Mutating a minibinder against ribosomal protein bS16

The target is bacterial small ribosomal subunit protein bS16: MLKLRLTRLGRKKQPVYRIVAMEALGKRDGKAVAYLGTFNPLFAENQVKVNEEEVLKFLSNGAQPTQTVKSLLVKTGTWAKFEESKRK

The starting binder is a helical protein of 91 residues: PPLEELSPAERFERLRGERMREGKRRYPDIVDRTVRILMRQAGSDDYAKAEFNALEALALLMGEEVETDGMPVEDAYRAVREAMENLIRQN

Co-folded model of the target and the binder:
């Protein structure tokens, strides 16, 4: 099962967190399968950026976001699009 | 009511609020520094709006550390504090 989560290892020269797809049963620091976006807590605008098409693809295939990532996807409007896509 | 009785969405909201309050209590200097960065970027003098955004960001990072790593709360706060200090230093 894949999870959509934040990685805390955004490097100091790149002061952001990354949104990634990762195996849930792997090690805590397991390899990311895909990089899906960024979250920068120090931006006043455009704090969250996502590759919406890829995110929707992973969600439709059953990937489970953490509650934090879900909250970010709600802010971008991506979660609403996912919910719409499930109606058919 | 205890967390077990809440829906997942209700639990998330309650924990987020608790984490916002606790972050402000624990790290007022980091919150203020973050607020000043956010205000400068926005060209705004609305401290309260920037403070809410700073506290929410801290709370969301706390939730992620607890959920993904199963980290004890004290360790999660320390990790988030360190991450925020590093981000602030680079701005």
């Amino acid at each position: 099962m894949l999870k959509l989560r934040l990685t805390r290892l955004g490097r100091k020269k790149q002061p952001v967190y990354r949104i990634v797809a990762m195996e849930a049963l792997g090690k805590r620091d397991g390899k990311a399968v895909a990089y899906l976006g960024t979250f920068n807590p120090l931006f006043a605008e455009n704090q969250v950026k996502v590759n919406e098409e890829e995110v929707l693809k992973f969600l439709s295939n059953g990937a489970q976001p953490t509650q934090t990532v879900k909250s970010l996807l709600v802010k971008t409007g991506t979660w609403a699009k996912f919910e719409e896509s499930k109606r058919k | 009511p205890p967390l077990e009785e809440l829906s997942p969405a209700e639990r998330f909201e309650r924990l987020r609020g608790e984490r916002m309050r606790e972050g402000k209590r624990r790290y007022p200097d980091i919150v203020d520094r973050t607020v000043r960065i956010l205000m400068r970027q926005a060209g705004s003098d609305d401290y309260a709006k920037a403070e809410f955004n700073a506290l929410e960001a801290l709370a969301l990072l706390m939730g992620e550390e607890v959920e993904t790593d199963g980290m004890p709360v004290e360790d999660a706060y320390r990790a988030v504090r360190e991450a925020m200090e590093n981000l602030i230093r680079q701005n």

The site on the target spans strand residues such as Arg5, Leu6, Tyr17 and Phe39, a loop carrying Pro41 and Leu42, and the stretch from Thr66 to Lys75, mostly helix. All structures and binding outcomes here come from computer prediction, with nothing measured at the bench. Each round mutates the baseline, the best design so far.

Q: Round 1 makes A57Y and M84F. The binder's Ala57 (helix 3) touches target Pro41, and its Met84 (helix 4) touches Pro41 and Leu42. Is predicted binding lower or higher afterward?

A: Much lower. The variant cannot be placed reliably on the target. Two added aromatic rings may crowd Pro41, though their effects are not separated here.

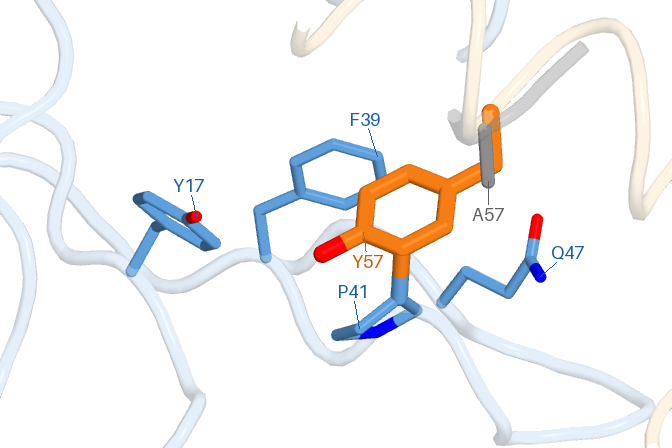
A57Y near target Tyr17, Phe39, Pro41 and Gln47, with the old side chain gray, the new one orange and target residues blue. Here and below, any dashes link polar atoms that lie close in one sampled model; the text counts only contacts that most of the models share.

Q: Round 2 makes L38R and A57L. The binder's Leu38 (helix 2) lies against target Leu42, Phe43 and Ala44, and its Ala57 against Pro41. By your best estimate, does the pair strengthen, weaken or preserve binding?

A: It weakens binding greatly, by this estimate. No dependable binding arrangement emerges. Arginine brings charge to a nonpolar patch and leucine adds bulk, so either could be responsible.

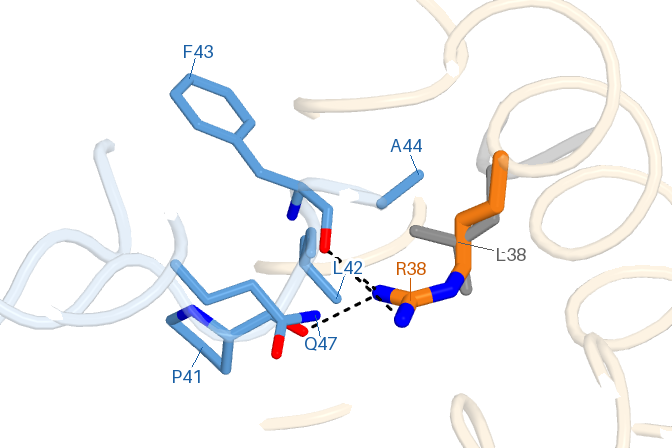
L38R beside target Leu42, Phe43 and Ala44.

Q: Round 3 makes E64M in helix 3. The binder's Glu64 nestles among target Arg5, Leu6, Thr66 and Thr68, hydrogen bonding to Thr66 and the Leu6 backbone, and through its own backbone to Thr68. Is this variant worth pursuing for binding?

A: No, it is predicted to bind worse. Met64 touches target Leu6 and Tyr17 without those hydrogen bonds, and the binder moves, its helix 2 losing contacts with Leu42. Methionine probably cannot stand in for the carboxylate as an anchor.

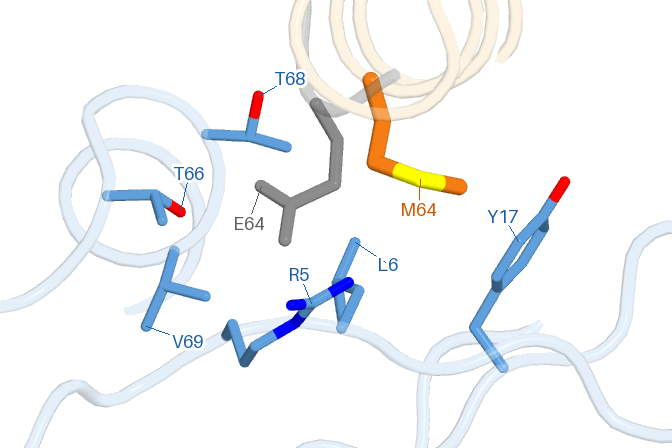
E64M among target Arg5, Leu6, Tyr17, Thr66 and Thr68.

Q: Round 4 makes E64S, replacing the same hydrogen-bonded glutamate with a small polar residue. Is modelled binding preserved, improved or reduced?

A: Reduced. Ser64 touches target Leu6 and Thr68 but forms no hydrogen bonds there, although the binder's Glu67 now bonds to Thr68. Taken with methionine, this suggests the position needs both reach and hydrogen-bond acceptors.

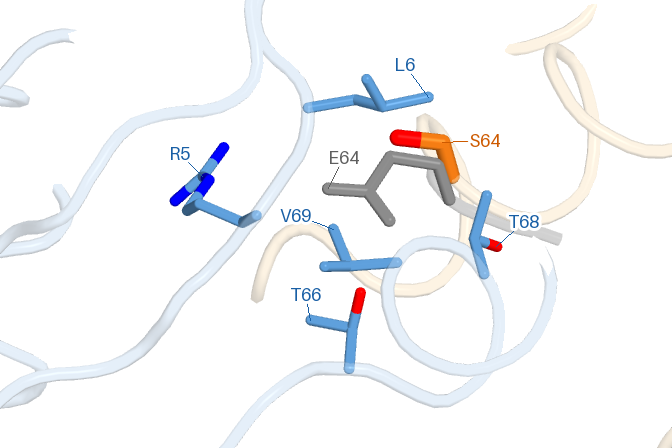
E64S near target Arg5, Leu6, Thr66 and Thr68.

Q: Round 5 makes E56Q and E67S in helix 3. The binder's Glu56 forms a salt bridge with target Lys75, while its Glu67 touches Thr66 and hydrogen bonds to the backbone of target Gln67. How well is this variant expected to bind?

A: Probably far less well than before. Its position on the target becomes uncertain. Removing two negative charges may be costly against this basic protein.

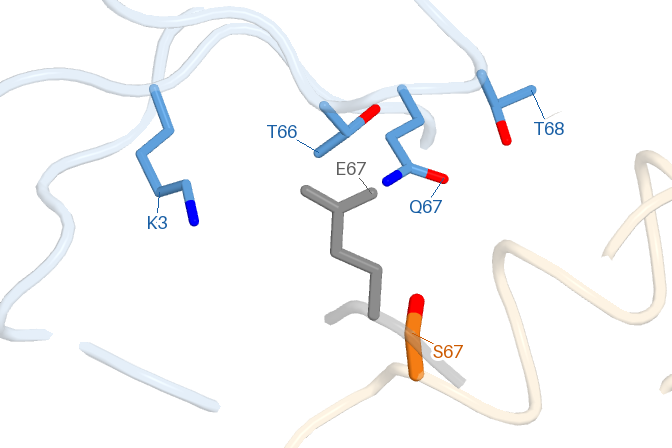
E67S near target Thr66, Gln67 and Thr68.

Q: Round 6 makes T34L and L61K. The binder's Thr34 (helix 2) touches target Leu42, and its Leu61 (helix 3) rests on Tyr17 and Phe39. Is computed binding lower or higher afterward?

A: Much lower. No trustworthy complex is found. Burying a charged lysine against aromatic rings is a plausible cause, but T34L may contribute.

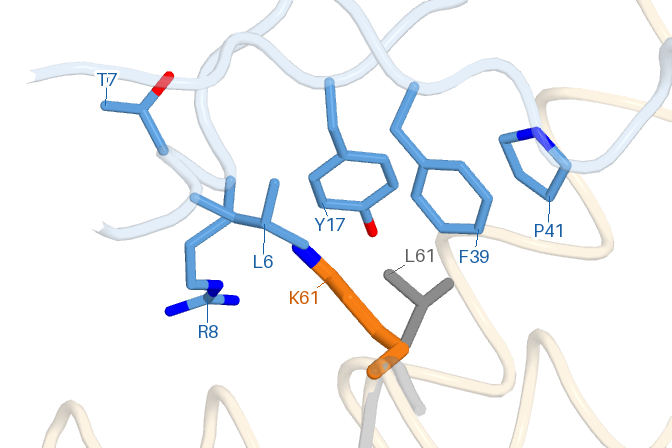
L61K, overlaid on the baseline's pose, near target Leu6, Tyr17 and Phe39.

Q: Round 7 makes L61I and E67Y, changing the binder's leucine on target Tyr17 and Phe39 and its glutamate beside Thr66 and Gln67. Would you estimate that this strengthens, weakens or preserves binding?

A: It weakens binding sharply, by this estimate. The binder has no clear placement. Isoleucine branches closer to the backbone and may fit poorly, while tyrosine removes a carboxylate. The cause stays unresolved.

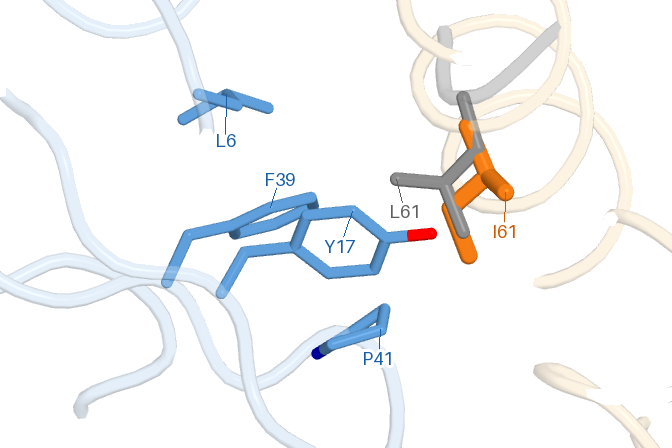
L61I near target Tyr17, Phe39 and Pro41.

Q: Round 8 makes E67S alone, shortening the binder side chain that reaches target Thr66 and the Gln67 backbone. Is this variant worth pursuing for binding?

A: No, predicted binding is worse. Ser67 keeps no consistent contact with the target, probably because it is too short. The drop is smaller than in round 5, suggesting that E56Q added to the loss there.

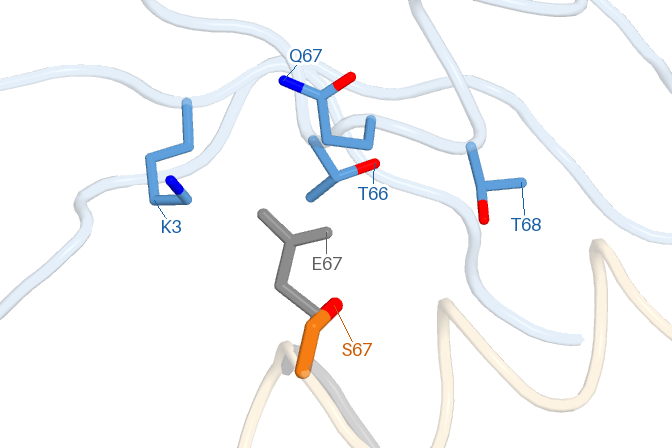
E67S with target Lys3, Thr66, Gln67 and Thr68.

Q: Round 9 makes F12L and E67Q. The binder's Phe12 (helix 1) leans on target Gln67 and Ser71, and its Glu67 bonds to the target's Gln67 backbone. Is predicted binding preserved, improved or reduced?

A: Reduced. The binder's new glutamine keeps the hydrogen bond and touches target Thr66 and Gln67, but Leu12 no longer reaches Ser71. The lost ring, the lost charge or both could explain it.

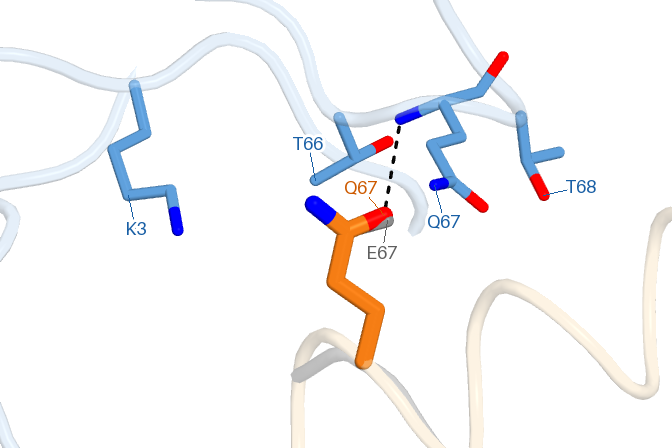
E67Q beside target Thr66, Gln67 and Thr68.

Q: Round 10 makes M84F alone, where the binder's methionine touches target Pro41 and Leu42. How well is this variant expected to bind?

A: Probably less well than before. Phe84 keeps Leu42 but loses Pro41, and the binder's Ile37 and Leu38 lose target Leu42 and Phe43, respectively. A flexible chain seems to fit better than a rigid ring. Round 1 fell further, which implicates A57Y too.

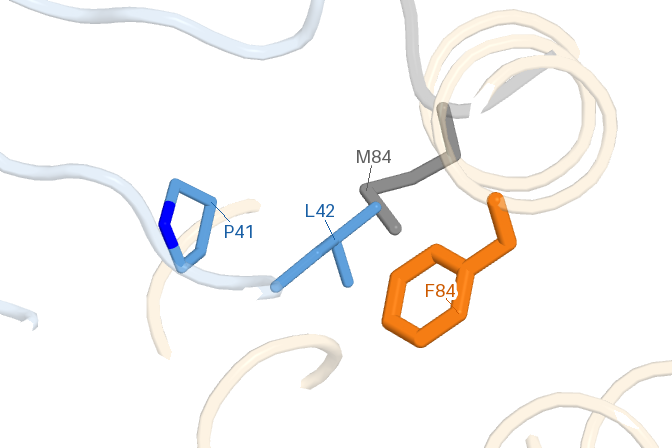
M84F beside target Pro41 and Leu42.

Q: Round 11 makes L61W and A79K. The binder's Leu61 rests on target Tyr17 and Phe39, and its Ala79 (helix 4) just grazes Arg8. Is modelled binding lower or higher afterward?

A: Lower. Trp61 meets target Pro15, Tyr17 and Pro41 and hydrogen bonds to Tyr17, but the binder repositions and helix 2 loses contacts with Leu42. Lys79 puts positive charge near target Arg8. Bulk and repulsion are both plausible causes.

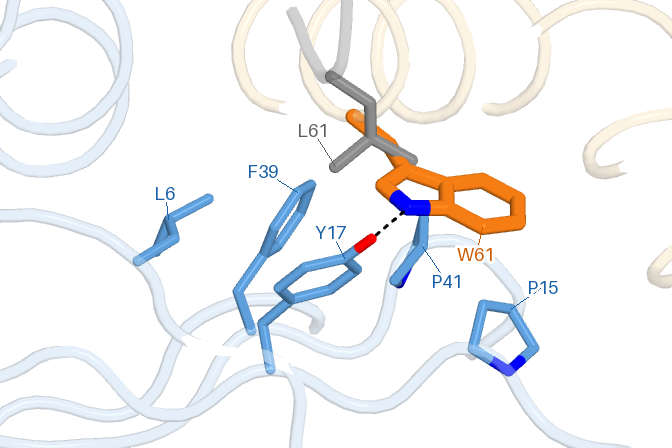
L61W among target Pro15, Tyr17, Phe39 and Pro41.

Q: Round 12 makes L61P, again replacing the binder's leucine on target Tyr17 and Phe39. What is your best estimate: does it strengthen, weaken or preserve binding?

A: It weakens binding greatly, by this estimate. Pro61 retains only Tyr17, and the binder slides, with helix 2 losing contacts to Leu42. Proline probably strains helix 3 and, like the other replacements, fails to reproduce leucine's fit.

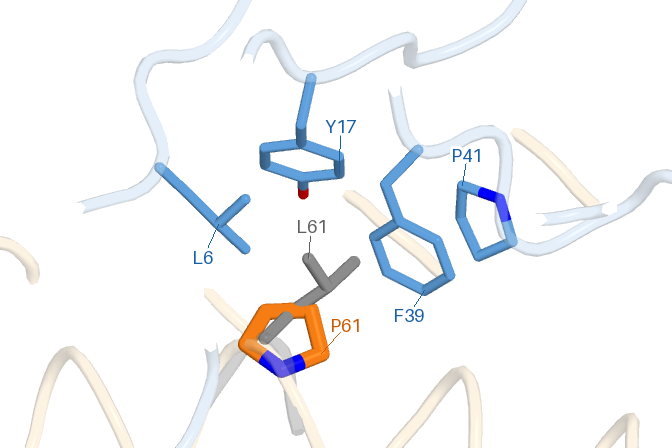
L61P near target Tyr17 and Phe39.

Q: Round 13 makes A57Q and A83F. The binder's Ala57 touches target Pro41, and its Ala83 (helix 4) brushes Tyr17. Is this variant worth pursuing for binding?

A: No, it is computed to bind worse. Gln57 adds target Phe39 and a hydrogen bond to Gln47, and Phe83 covers Pro15, Val16, Tyr17 and Pro41. However, the binder's Leu60 and Glu64 lose their backbone hydrogen bonds to target Thr68. The added bulk may lever helix 3 out of place.

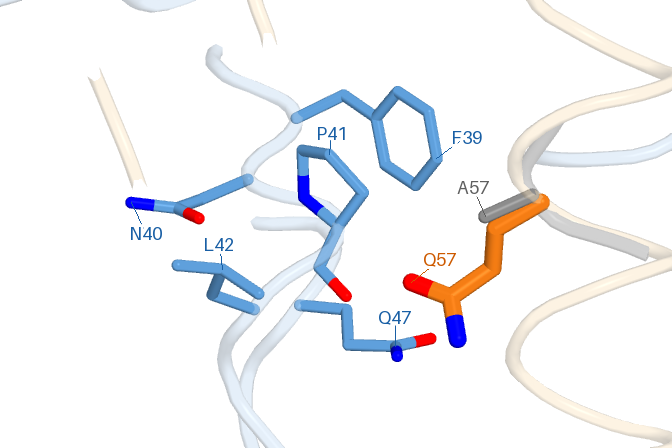
A57Q near target Phe39, Pro41 and Gln47.

Q: Round 14 makes A57N and A79Q, changing the binder's alanines next to target Pro41 and at the fringe of Arg8. Is predicted binding preserved, improved or reduced?

A: Improved, and both mutations enter the baseline. Asn57 sits against target Phe39 and Pro41, hydrogen bonding to the Pro41 backbone and Gln47, while Gln79 still only skims Arg8. A short amide may find polar partners without crowding, though neither mutation is tested alone.

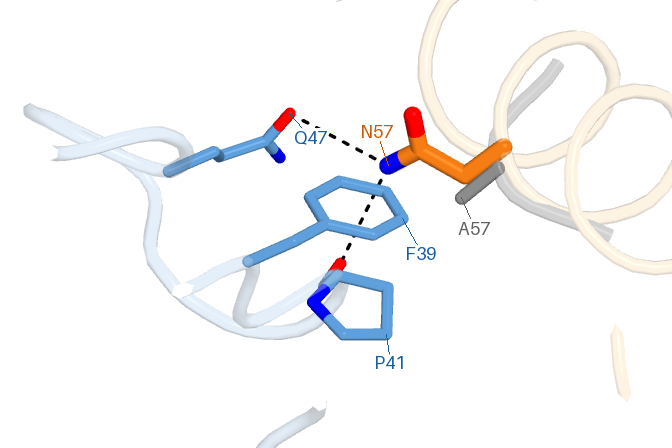
A57N with target Phe39, Pro41 and Gln47.

Q: Round 15 makes L87F in helix 4, where the binder's leucine touches target Pro15, Pro41 and Leu42 in the baseline. How well is this variant expected to bind?

A: Probably better than before, so L87F is kept. Phe87 touches only Leu42, while the binder's Leu58 gains target Pro41 and Leu42 and its Leu38 gains Ala44. Repacking around the loop may help, but other contacts vanish, so the gain is not clearly explained.

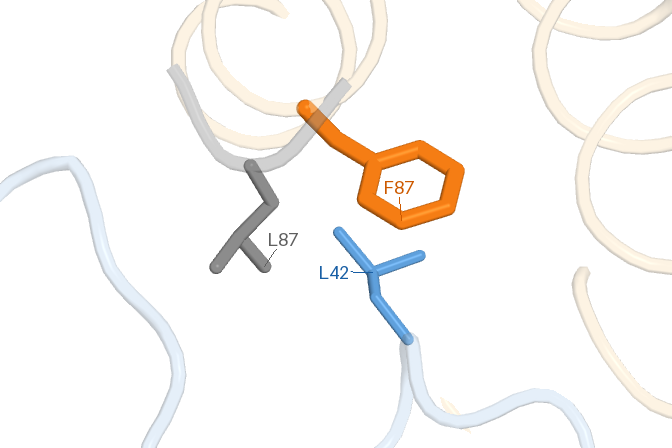
L87F beside target Leu42, with the previous binder overlaid on the new pose.

Q: Round 16 makes E65L (helix 3) and A83M. In the baseline, the binder's Glu65 hydrogen bonds to target Tyr17, and its Ala83 touches Pro15. Is computed binding lower or higher afterward?

A: Higher, and both mutations are kept. Leu65 makes only glancing contact with Tyr17, while Met83 lies along target Lys13 and Pro15. Flexible methionine may fill space more easily than the phenylalanine of round 13, but E65L could also contribute.

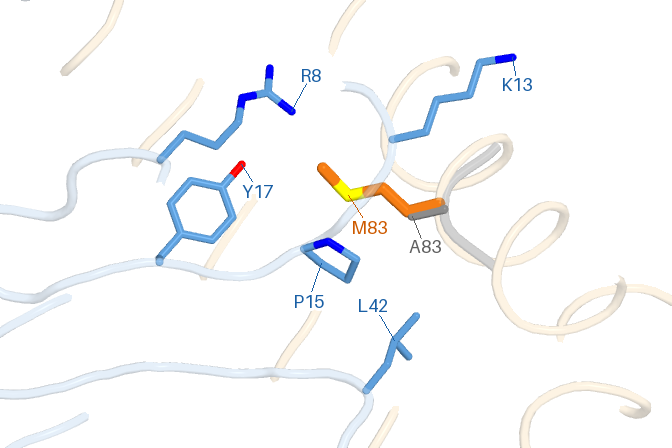
A83M near target Lys13, Pro15 and Tyr17.

The best design carries A57N, E65L, A79Q, A83M and L87F. It is predicted to bind far better than the start, with a confidently modelled interface: PPLEELSPAERFERLRGERMREGKRRYPDIVDRTVRILMRQAGSDDYAKAEFNALENLALLMGELVETDGMPVEDAYRQVREMMENFIRQN

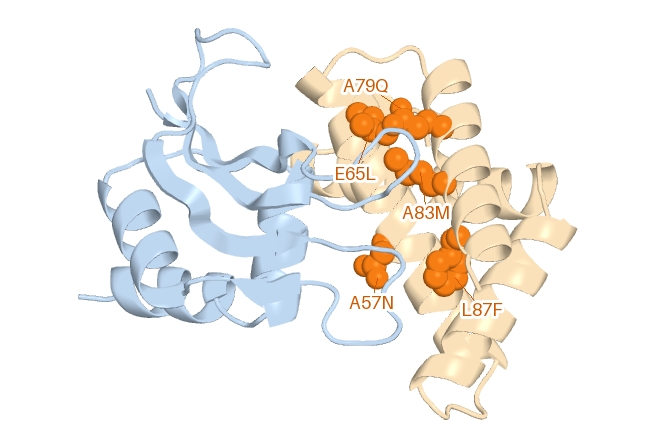
The final complex, with the target pale blue, the binder pale orange and the mutated side chains as orange spheres.

The predictions favor a binder whose helix 3 is anchored by Glu64, hydrogen bonded to target Thr66 and the Leu6 backbone, with Leu61 against Tyr17. Acidic residues at binder positions 56 and 69 pair with target Lys75 and Arg5, and Phe12 leans on target Gln67 and Thr68. Glutamate is also preferred to serine at binder position 67, although it makes no steady contact in the final model.

Around target Pro41 and Leu42, they favor the nonpolar Leu38, Leu58 and Phe87, with methionine retained at binder position 84. A short amide at 57 and a flexible nonpolar chain at 83 also look suitable, though each arrives with a second mutation.

The predictions argue against methionine or serine at binder position 64, proline at 61 and phenylalanine at 84. Paired mutations suggest, less firmly, avoiding larger side chains than asparagine at 57, other replacements for Leu61, and positive charge at 38 or 79.